The target is a WbqC-like protein family protein.

Target sequence: MRGTILQPTYLPWIGYFEMINSSDVFIVFDHVQFERKSWQQRNKIKTANGIAYLTVPVQKAHRETKISEIKISYEGYNPFEKHWKTIELSYKKAPYFEKYKPYFEKIYSKKYVLLRDLNVDIIKLISDILGVKKKIIFSSEFNLKDGGMGKSEKVINLCKKAGIDHLYDAKGAEDFLDRALFQKEGIPIDFQEFLHPEYPQLWGKFAPYLSVIDLIFNRGDKSLDIIKSGIKNNK

Starting minibinder sequence: MREKAERLLELLDEMEKSEDPEDFFNRNRGELEELVSAMKDYIVSRGRPALAFEFLYQLSGHHAEGVRIAKHVVERQLR

Computed backbone of the complex, before any changes:
């Protein structure tokens, strides 16, 4: 069973969904520390005025607080009304915005307590839109006691607990993980070889690394094929 | 390239340790963009275009975890 282990991020980029598509199981890596101003709480969209961040405000938390424990802040305003208005203004002219609008409005009308729950609901919706639904496992549900383990040992331990015998990981992990140790433990590891595809966007010149909603609103049912083309273009 | 890679590592280390990595990037934008582009081109020239895109992706978020990952990519190029 091939798995991918990904932190639950807000409105993830297109490469995130390539990794889910290429795996049998998706492990939500939510038992690790939250990092402020990371992809865990924010992402980029393209607007008429350039690239804009949408940042989900979170309540004050201890530095060591895990992603699974982070609560959304509603002090002073409703962030989802603000985010949705910005998304709507930016993408209302995109060919497929009206098609997907009702599903995103439903999410953005909810009052989530946990950041992880918002992120996972969005990931599930986008996965459904793309036709990429996989079994989901939360790493926090294992109550892992992996303090003091090296990075490779932590990931191998999680794989064993989750029943994964083949790991598909982000390219950025290649320099941190001991491939030989994974092989020795009977869990071969592959790293993503993704070259960001171009596709028509609103607002001028192509900008990579935006939220996947930029792709979905512009390309609709062709979005998964465009994502998959990022792998087929590798050398 | 070694000198550019070493300078880039210095800036990325400071950026990772910054209280506000995005502000650090903006204050150093000219030099960082030049060095990042040079490093990306170098990685591509070594036959590793997917690693080059990952390097750019991790830096595009302007946050400590992404900067840390990018630093390791640069360090590998010096070995």
């Amino acid at each position: 069973m091939r798995g991918t282990i990904l932190q639950p991020t807000y409105l993830p980029w297109i490469g995130y969904f390539e990794m889910i598509n290429s795996s049998d199981v998706f492990i939500v890596f939510d038992h690790v520390q939250f990092e402020r101003k990371s992809w865990q709480q924010r992402n980029k969209i393209k607007t008429a005025n350039g690239i804009a961040y949408l940042t989900v405000p979170v309540q004050k938390a201890h530095r060591e607080t895990k992603i699974s424990e982070i609560k959304i802040s509603y002090e002073g305003y409703n962030p989802f009304e603000k985010h949705w208005k910005t998304i709507e203004l930016s993408y209302k002219k995109a060919p497929y915005f009206e098609k997907y609008k009702p599903y995103f409005e439903k999410i953005y009308s909810k009052k989530y307590v946990l950041l992880r729950d918002l992120n996972v609901d969005i990931i599930k919706l986008i996965s459904d839109i793309l036709g990429v639904k996989k079994k989901i496992i939360f790493s926090s549900e294992f109550n892992l006691k992996d303090g003091g383990m090296g990075k490779s040992e932590k990931v191998i331990n999680l794989c064993k607990k989750a029943g994964i015998d083949h790991l598909y990981d982000a390219k950025g992990a290649e320099d941190f993980l001991d491939r030989a140790l994974f092989q020795k433990e009977g869990i071969p590891i592959d790293f993503q070889e993704f070259l960001h595809p171009e596709y028509p966007q609103l607002w001028g010149k192509f900008a990579p690394y935006l939220s996947v909603i930029d792709l979905i609103f512009n390309r609709g049912d062709k979005s998964l094929d465009i994502i998959k083309s990022g792998i087929k273009n590798n050398k | 390239m070694r000198e550019k890679a070493e300078r880039l590592l210095e800036l990325l280390d400071e950026m990772e340790k910054s209280e506000d990595p995005e502000d650090f990037f903006n204050r150093n934008r000219g030099e960082l963009e030049e060095l990042v582009s040079a490093m990306k081109d170098y990685i591509v020239s070594r036959g590793r275009p997917a690693l080059a895109f990952e390097f750019l992706y991790q830096l595009s978020g302007h946050h400590a975890e992404g900067v840390r990952i990018a630093k390791h990519v640069v360090e590998r190029q010096l070995r």

All structures and binding outcomes here come from computation, and none has been measured.

## Trial 1: positions 72 and 73

Problem: What do His72→Arg and Val73→Ile do to the starting binder?

Solution: The design ranks better and becomes the reference. In the binder's fourth helix, Arg72 keeps histidine's contacts with the target's Asp175 and Phe176 and adds a hydrogen bond to the Asp175 backbone. Ile73, like valine, only grazes Asp175. Arginine's longer reach may help, though neither substitution is tested alone.

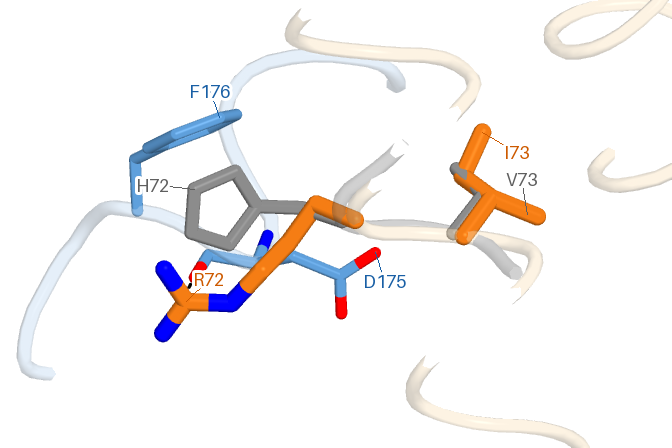
His72→Arg and Val73→Ile beside Asp175 and Phe176, with old side chains gray, new ones orange and target residues blue. Dashes in these pictures mark polar contacts in a single prediction; only those that persist from model to model count as bonds in the text.

## Trial 2: positions 53 and 54

Problem: How do Phe53→Leu and Glu54→Trp fare in the binder's third helix?

Solution: The predicted effect is negative, so both are dropped. Leu53 touches more of the target, including Trp13 and Phe194. Trp54 reaches the target's Trp13 and Ala170 but loses glutamate's hydrogen bond to the Gly172 backbone. The binder's Tyr57 and Gly61 also lose hydrogen bonds, suggesting that the new packing disturbs its surroundings.

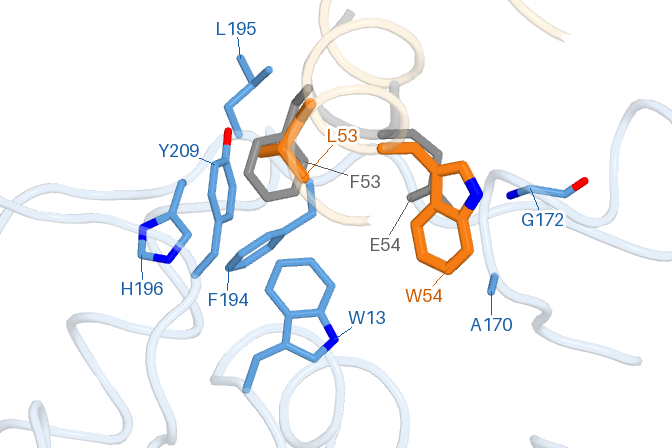
Phe53→Leu and Glu54→Trp with the target's Trp13, Ala170, Gly172, Phe194, Leu195, His196 and Tyr209.

## Trial 3: positions 50 and 72

Problem: What follows from Ala50→Leu with Arg72→Lys?

Solution: The pair ranks far worse, and the reference stands. No reliable bound arrangement is predicted, leaving no new contacts to read. Leucine may crowd the spot where Ala50 meets the target's Glu193, or lysine may be a poor stand-in for arginine at the target's Asp175.

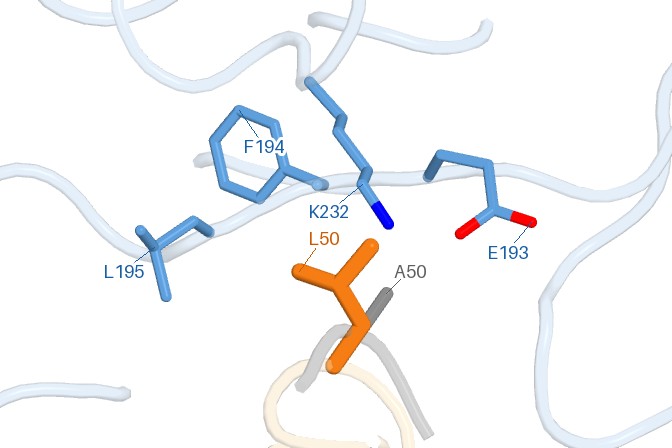
Ala50→Leu near the target's Glu193, Phe194, Leu195 and Lys232.

## Trial 4: positions 48 and 62

Problem: How does the design respond to two loop substitutions, Arg48→Glu and His62→Met?

Solution: It ranks better, and both are carried forward. Arg48 forms a salt bridge with the target's Glu174 but also sits near the like-charged Lys171. Glu48 removes both interactions and makes no stable contact in this prediction. Met62 rests against the target's Tyr53, which histidine only brushes. Less repulsion, better packing or both could be responsible.

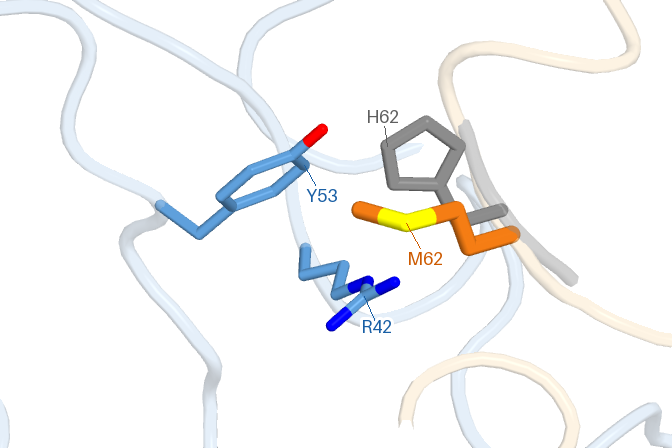
His62→Met beside the target's Arg42 and Tyr53.

## Trial 5: position 58

Problem: What does Gln58→Asn do in the third helix?

Solution: The substitution ranks worse and is discarded. Gln58 just reaches the target's Trp39, whereas asparagine, one carbon shorter, has no consistent partner. Length may matter, although so faint a contact explains little.

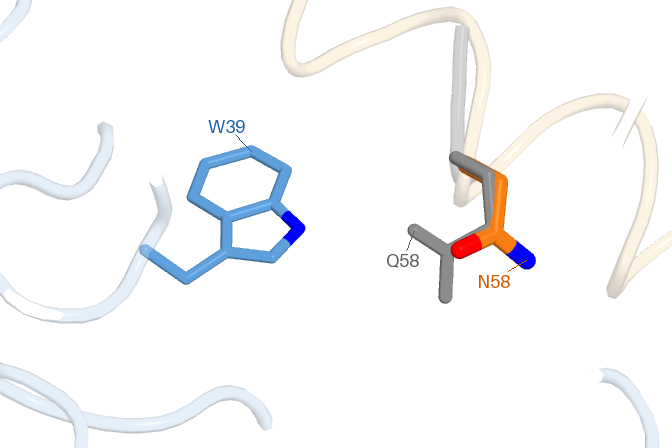
Gln58→Asn near the target's Trp39.

## Trial 6: positions 57 and 69

Problem: What happens with Tyr57→Trp and Ile69→Leu?

Solution: The predicted effect is strongly negative, and neither is kept. Trp57 still lies against the target's Trp13, Trp39 and Tyr209, but loses tyrosine's hydrogen bonds to both tryptophans. Leu69 retains the target's Phe176 and lets go of Gly172. The binder's Glu65 and Arg68 also lose their links to the target's Glu35, so the changed shapes may unsettle the wider fit.

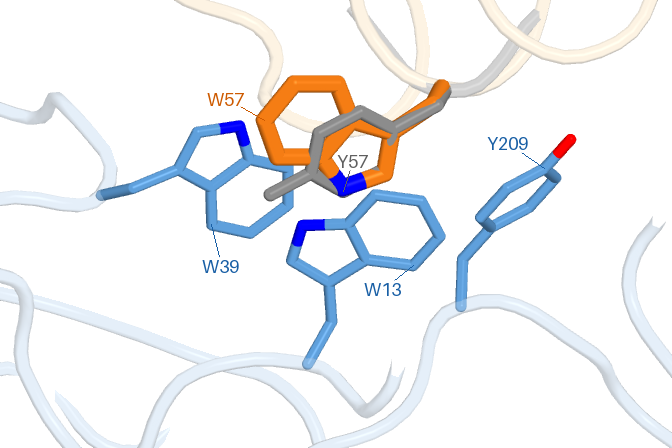
Tyr57→Trp among the target's Trp13, Trp39 and Tyr209.

## Trial 7: position 49

Problem: What is the effect of Pro49→Ile, early in the third helix?

Solution: The ranking is essentially unchanged, and proline stays. Both side chains lean on the target's Leu195, so either nonpolar shape seems adequate.

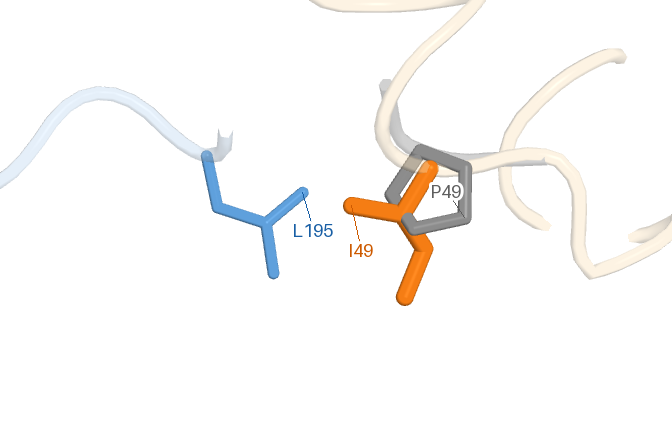
Pro49→Ile against the target's Leu195.

## Trial 8: positions 73 and 76

Problem: How do Ile73→Met and Arg76→Lys fare in the fourth helix?

Solution: They rank worse, leaving the reference in place. Met73 remains at the fringe of the interface. Arg76 forms salt bridges with the target's Glu174 and Asp175, while Lys76 keeps only the latter, though it avoids the like charge of Lys171. Arginine's broad charged tip may span two acids more readily, but methionine's share is unknown.

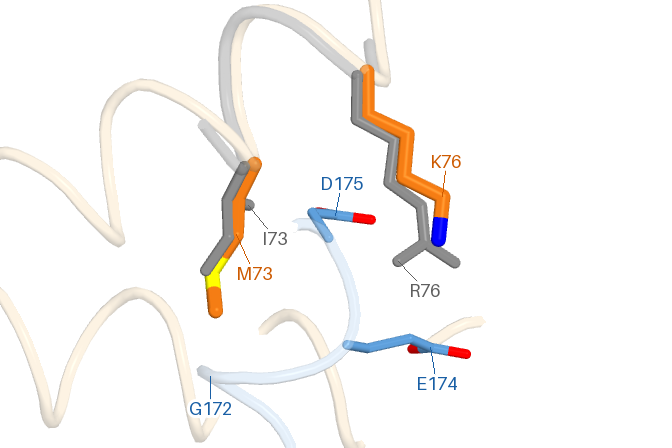
Ile73→Met and Arg76→Lys near the target's Gly172, Glu174 and Asp175.

## Trial 9: position 53

Problem: What does Phe53→His do on its own?

Solution: Its predicted effect is positive, giving a new reference. Phenylalanine touches the target's Tyr209 here, while histidine also meets Trp13, Phe194, Leu195 and His196 and hydrogen bonds to the Phe194 backbone. Leucine reaches the same residues in trial 2 without that bond, so a ring that can both pack and bond may be the advantage.

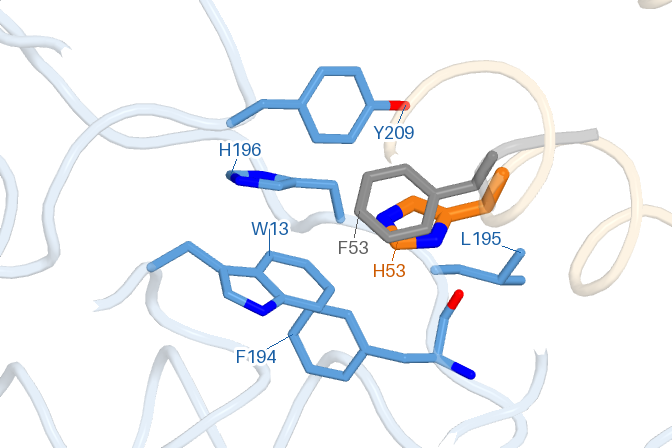
Phe53→His among the target's Trp13, Phe194, Leu195, His196 and Tyr209.

## Trial 10: positions 56 and 64

Problem: What comes of Leu56→Phe with Ala64→Leu?

Solution: This design ranks worse and is set aside. Phe56 contacts the target's Tyr209 as leucine does. Leu64 keeps the backbone hydrogen bond to the target's Glu35 and adds packing there, while the binder's Ser60 loses its bond to the target's Lys44. Covering an acid with a greasy side chain may be costly, but the contacts give no clear cause.

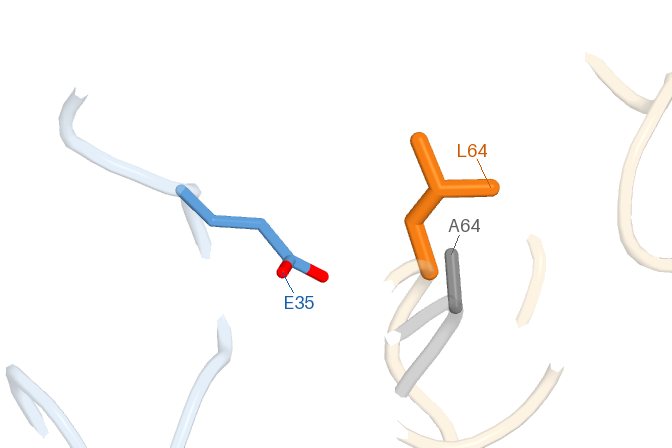
Ala64→Leu beside the target's Glu35.

## Trial 11: position 54

Problem: How does Glu54→Tyr compare with the reference?

Solution: Tyrosine ranks better and is adopted. It gives up the hydrogen bond to the target's Gly172 backbone but covers Ala170 as well as Lys171 and Gly172. The binder's Gln58 gains a hydrogen bond to the target's Trp39, while several backbone bonds elsewhere disappear. A flat ring plausibly suits this stretch, though tryptophan's result in trial 2 cautions that not every ring need work.

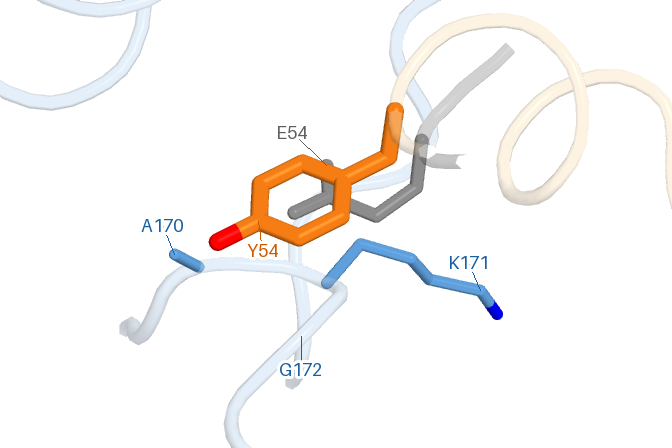
Glu54→Tyr against the target's Ala170, Lys171 and Gly172.

## Trial 12: position 54

Problem: What about Tyr54→His?

Solution: Histidine ranks far worse, so tyrosine remains. The smaller ring restores the hydrogen bond to the target's Gly172 but loses Ala170, and the binder's Gln58 no longer bonds to the target's Trp39. Tyrosine's fit appears to be worth more than the recovered bond.

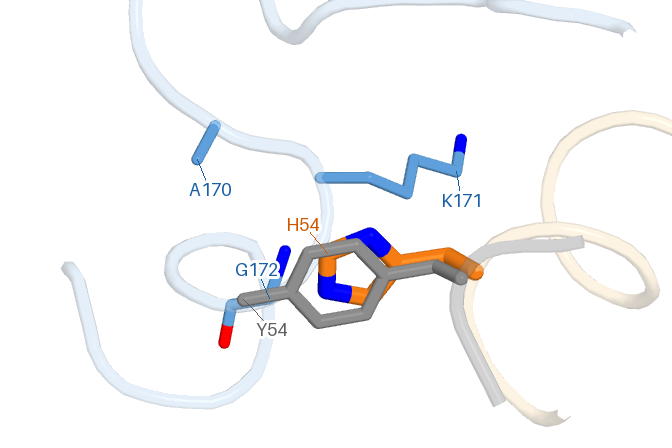
Tyr54→His beside the target's Ala170, Lys171 and Gly172.

## Trial 13: position 57

Problem: How does Tyr57→Asp affect the design?

Solution: The predicted effect is sharply negative, and the reference is retained. Tyr57 nestles among the target's Trp13, Trp39 and Tyr209, whereas the aspartate variant has no dependable placement. A short, charged side chain probably cannot fill this aromatic site and is costly to bury.

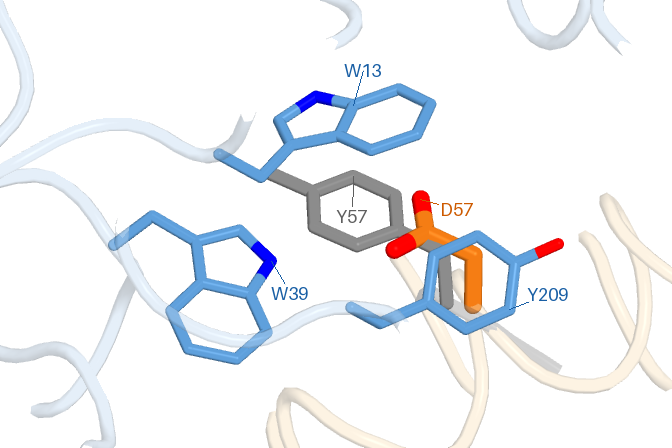
Tyr57→Asp with the target's Trp13, Trp39 and Tyr209.

## Trial 14: positions 50 and 56

Problem: What do Ala50→Gly and Leu56→Trp do to the third helix?

Solution: Together they rank far worse, and neither carries forward. Gly50 loses alanine's contact with the target's Glu193, and Trp56 loses leucine's with Tyr209. The binder's His53 also parts from the target's Leu195 and His196. Glycine may loosen the helix, or tryptophan may be too bulky, and new salt bridges to the target's Lys37 do not compensate.

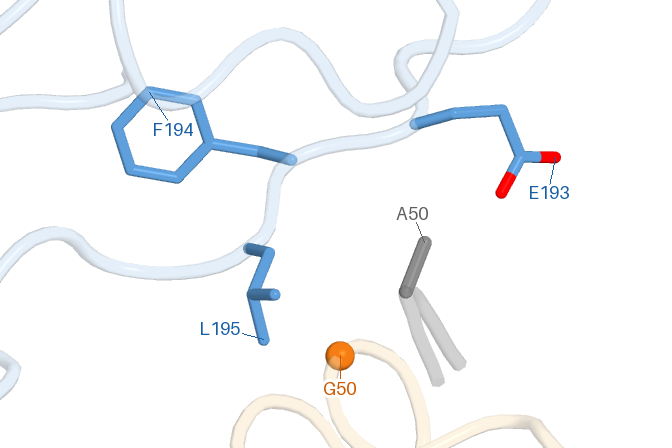
Ala50→Gly near the target's Glu193, Phe194 and Leu195.

## Trial 15: position 48

Problem: What does Glu48→Asp change in the loop?

Solution: The predicted effect is neutral, and glutamate stays. In the current reference Glu48 forms a salt bridge with the target's Lys171. Aspartate preserves it, although it lies near the target's like-charged Glu193. Charge seems to count more than length here.

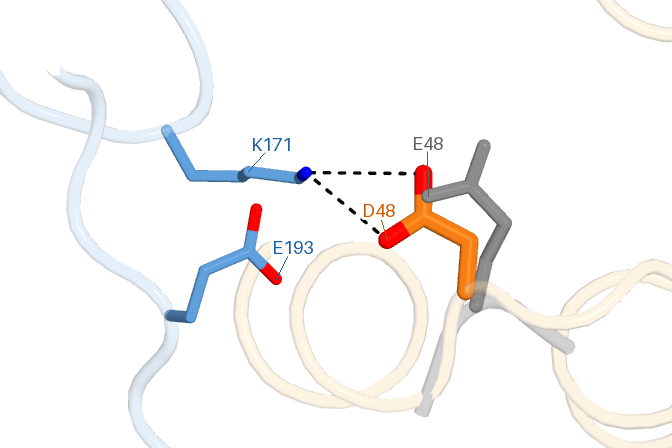
Glu48→Asp with the target's Lys171 and Glu193.

## What the target wants

The best design comes from trial 11 and carries Arg48→Glu, Phe53→His, Glu54→Tyr, His62→Met, His72→Arg and Val73→Ile. It ranks far better than the start, with a confidently predicted interface.

Final sequence: MREKAERLLELLDEMEKSEDPEDFFNRNRGELEELVSAMKDYIVSRGEPALAHYFLYQLSGMHAEGVRIAKRIVERQLR

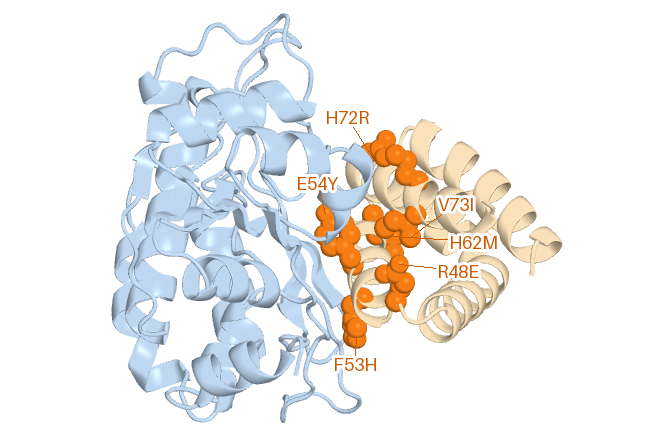
The final complex, with the target pale blue, the binder pale orange and side chains that differ from the start as orange spheres.

The predictions favor three rings on the binder's third helix. Tyr57 sits among the target's Trp13, Trp39 and Tyr209, and Tyr54 covers Ala170 through Gly172. His53 offers both packing and hydrogen bonds, in the final structure to the target's His196 backbone and Tyr209. The binder's Gln58 is preferred to a shorter amide beside the target's Trp39, while position 49 accepts proline or isoleucine.

Around this core, the favored design has an acid at 48 facing the target's Lys171, methionine at 62 against the target's Tyr53, and arginines at 72 and 76, the latter pairing with the target's Glu174 and Asp175. These preferences rest largely on paired substitutions, as does the case for keeping the binder's Ala50, Leu56, Ala64 and Ile69.

The predictions argue most clearly against aspartate at 57 and histidine at 54. Every design that introduces tryptophan or trades arginine for lysine also ranks worse, though always alongside a second substitution.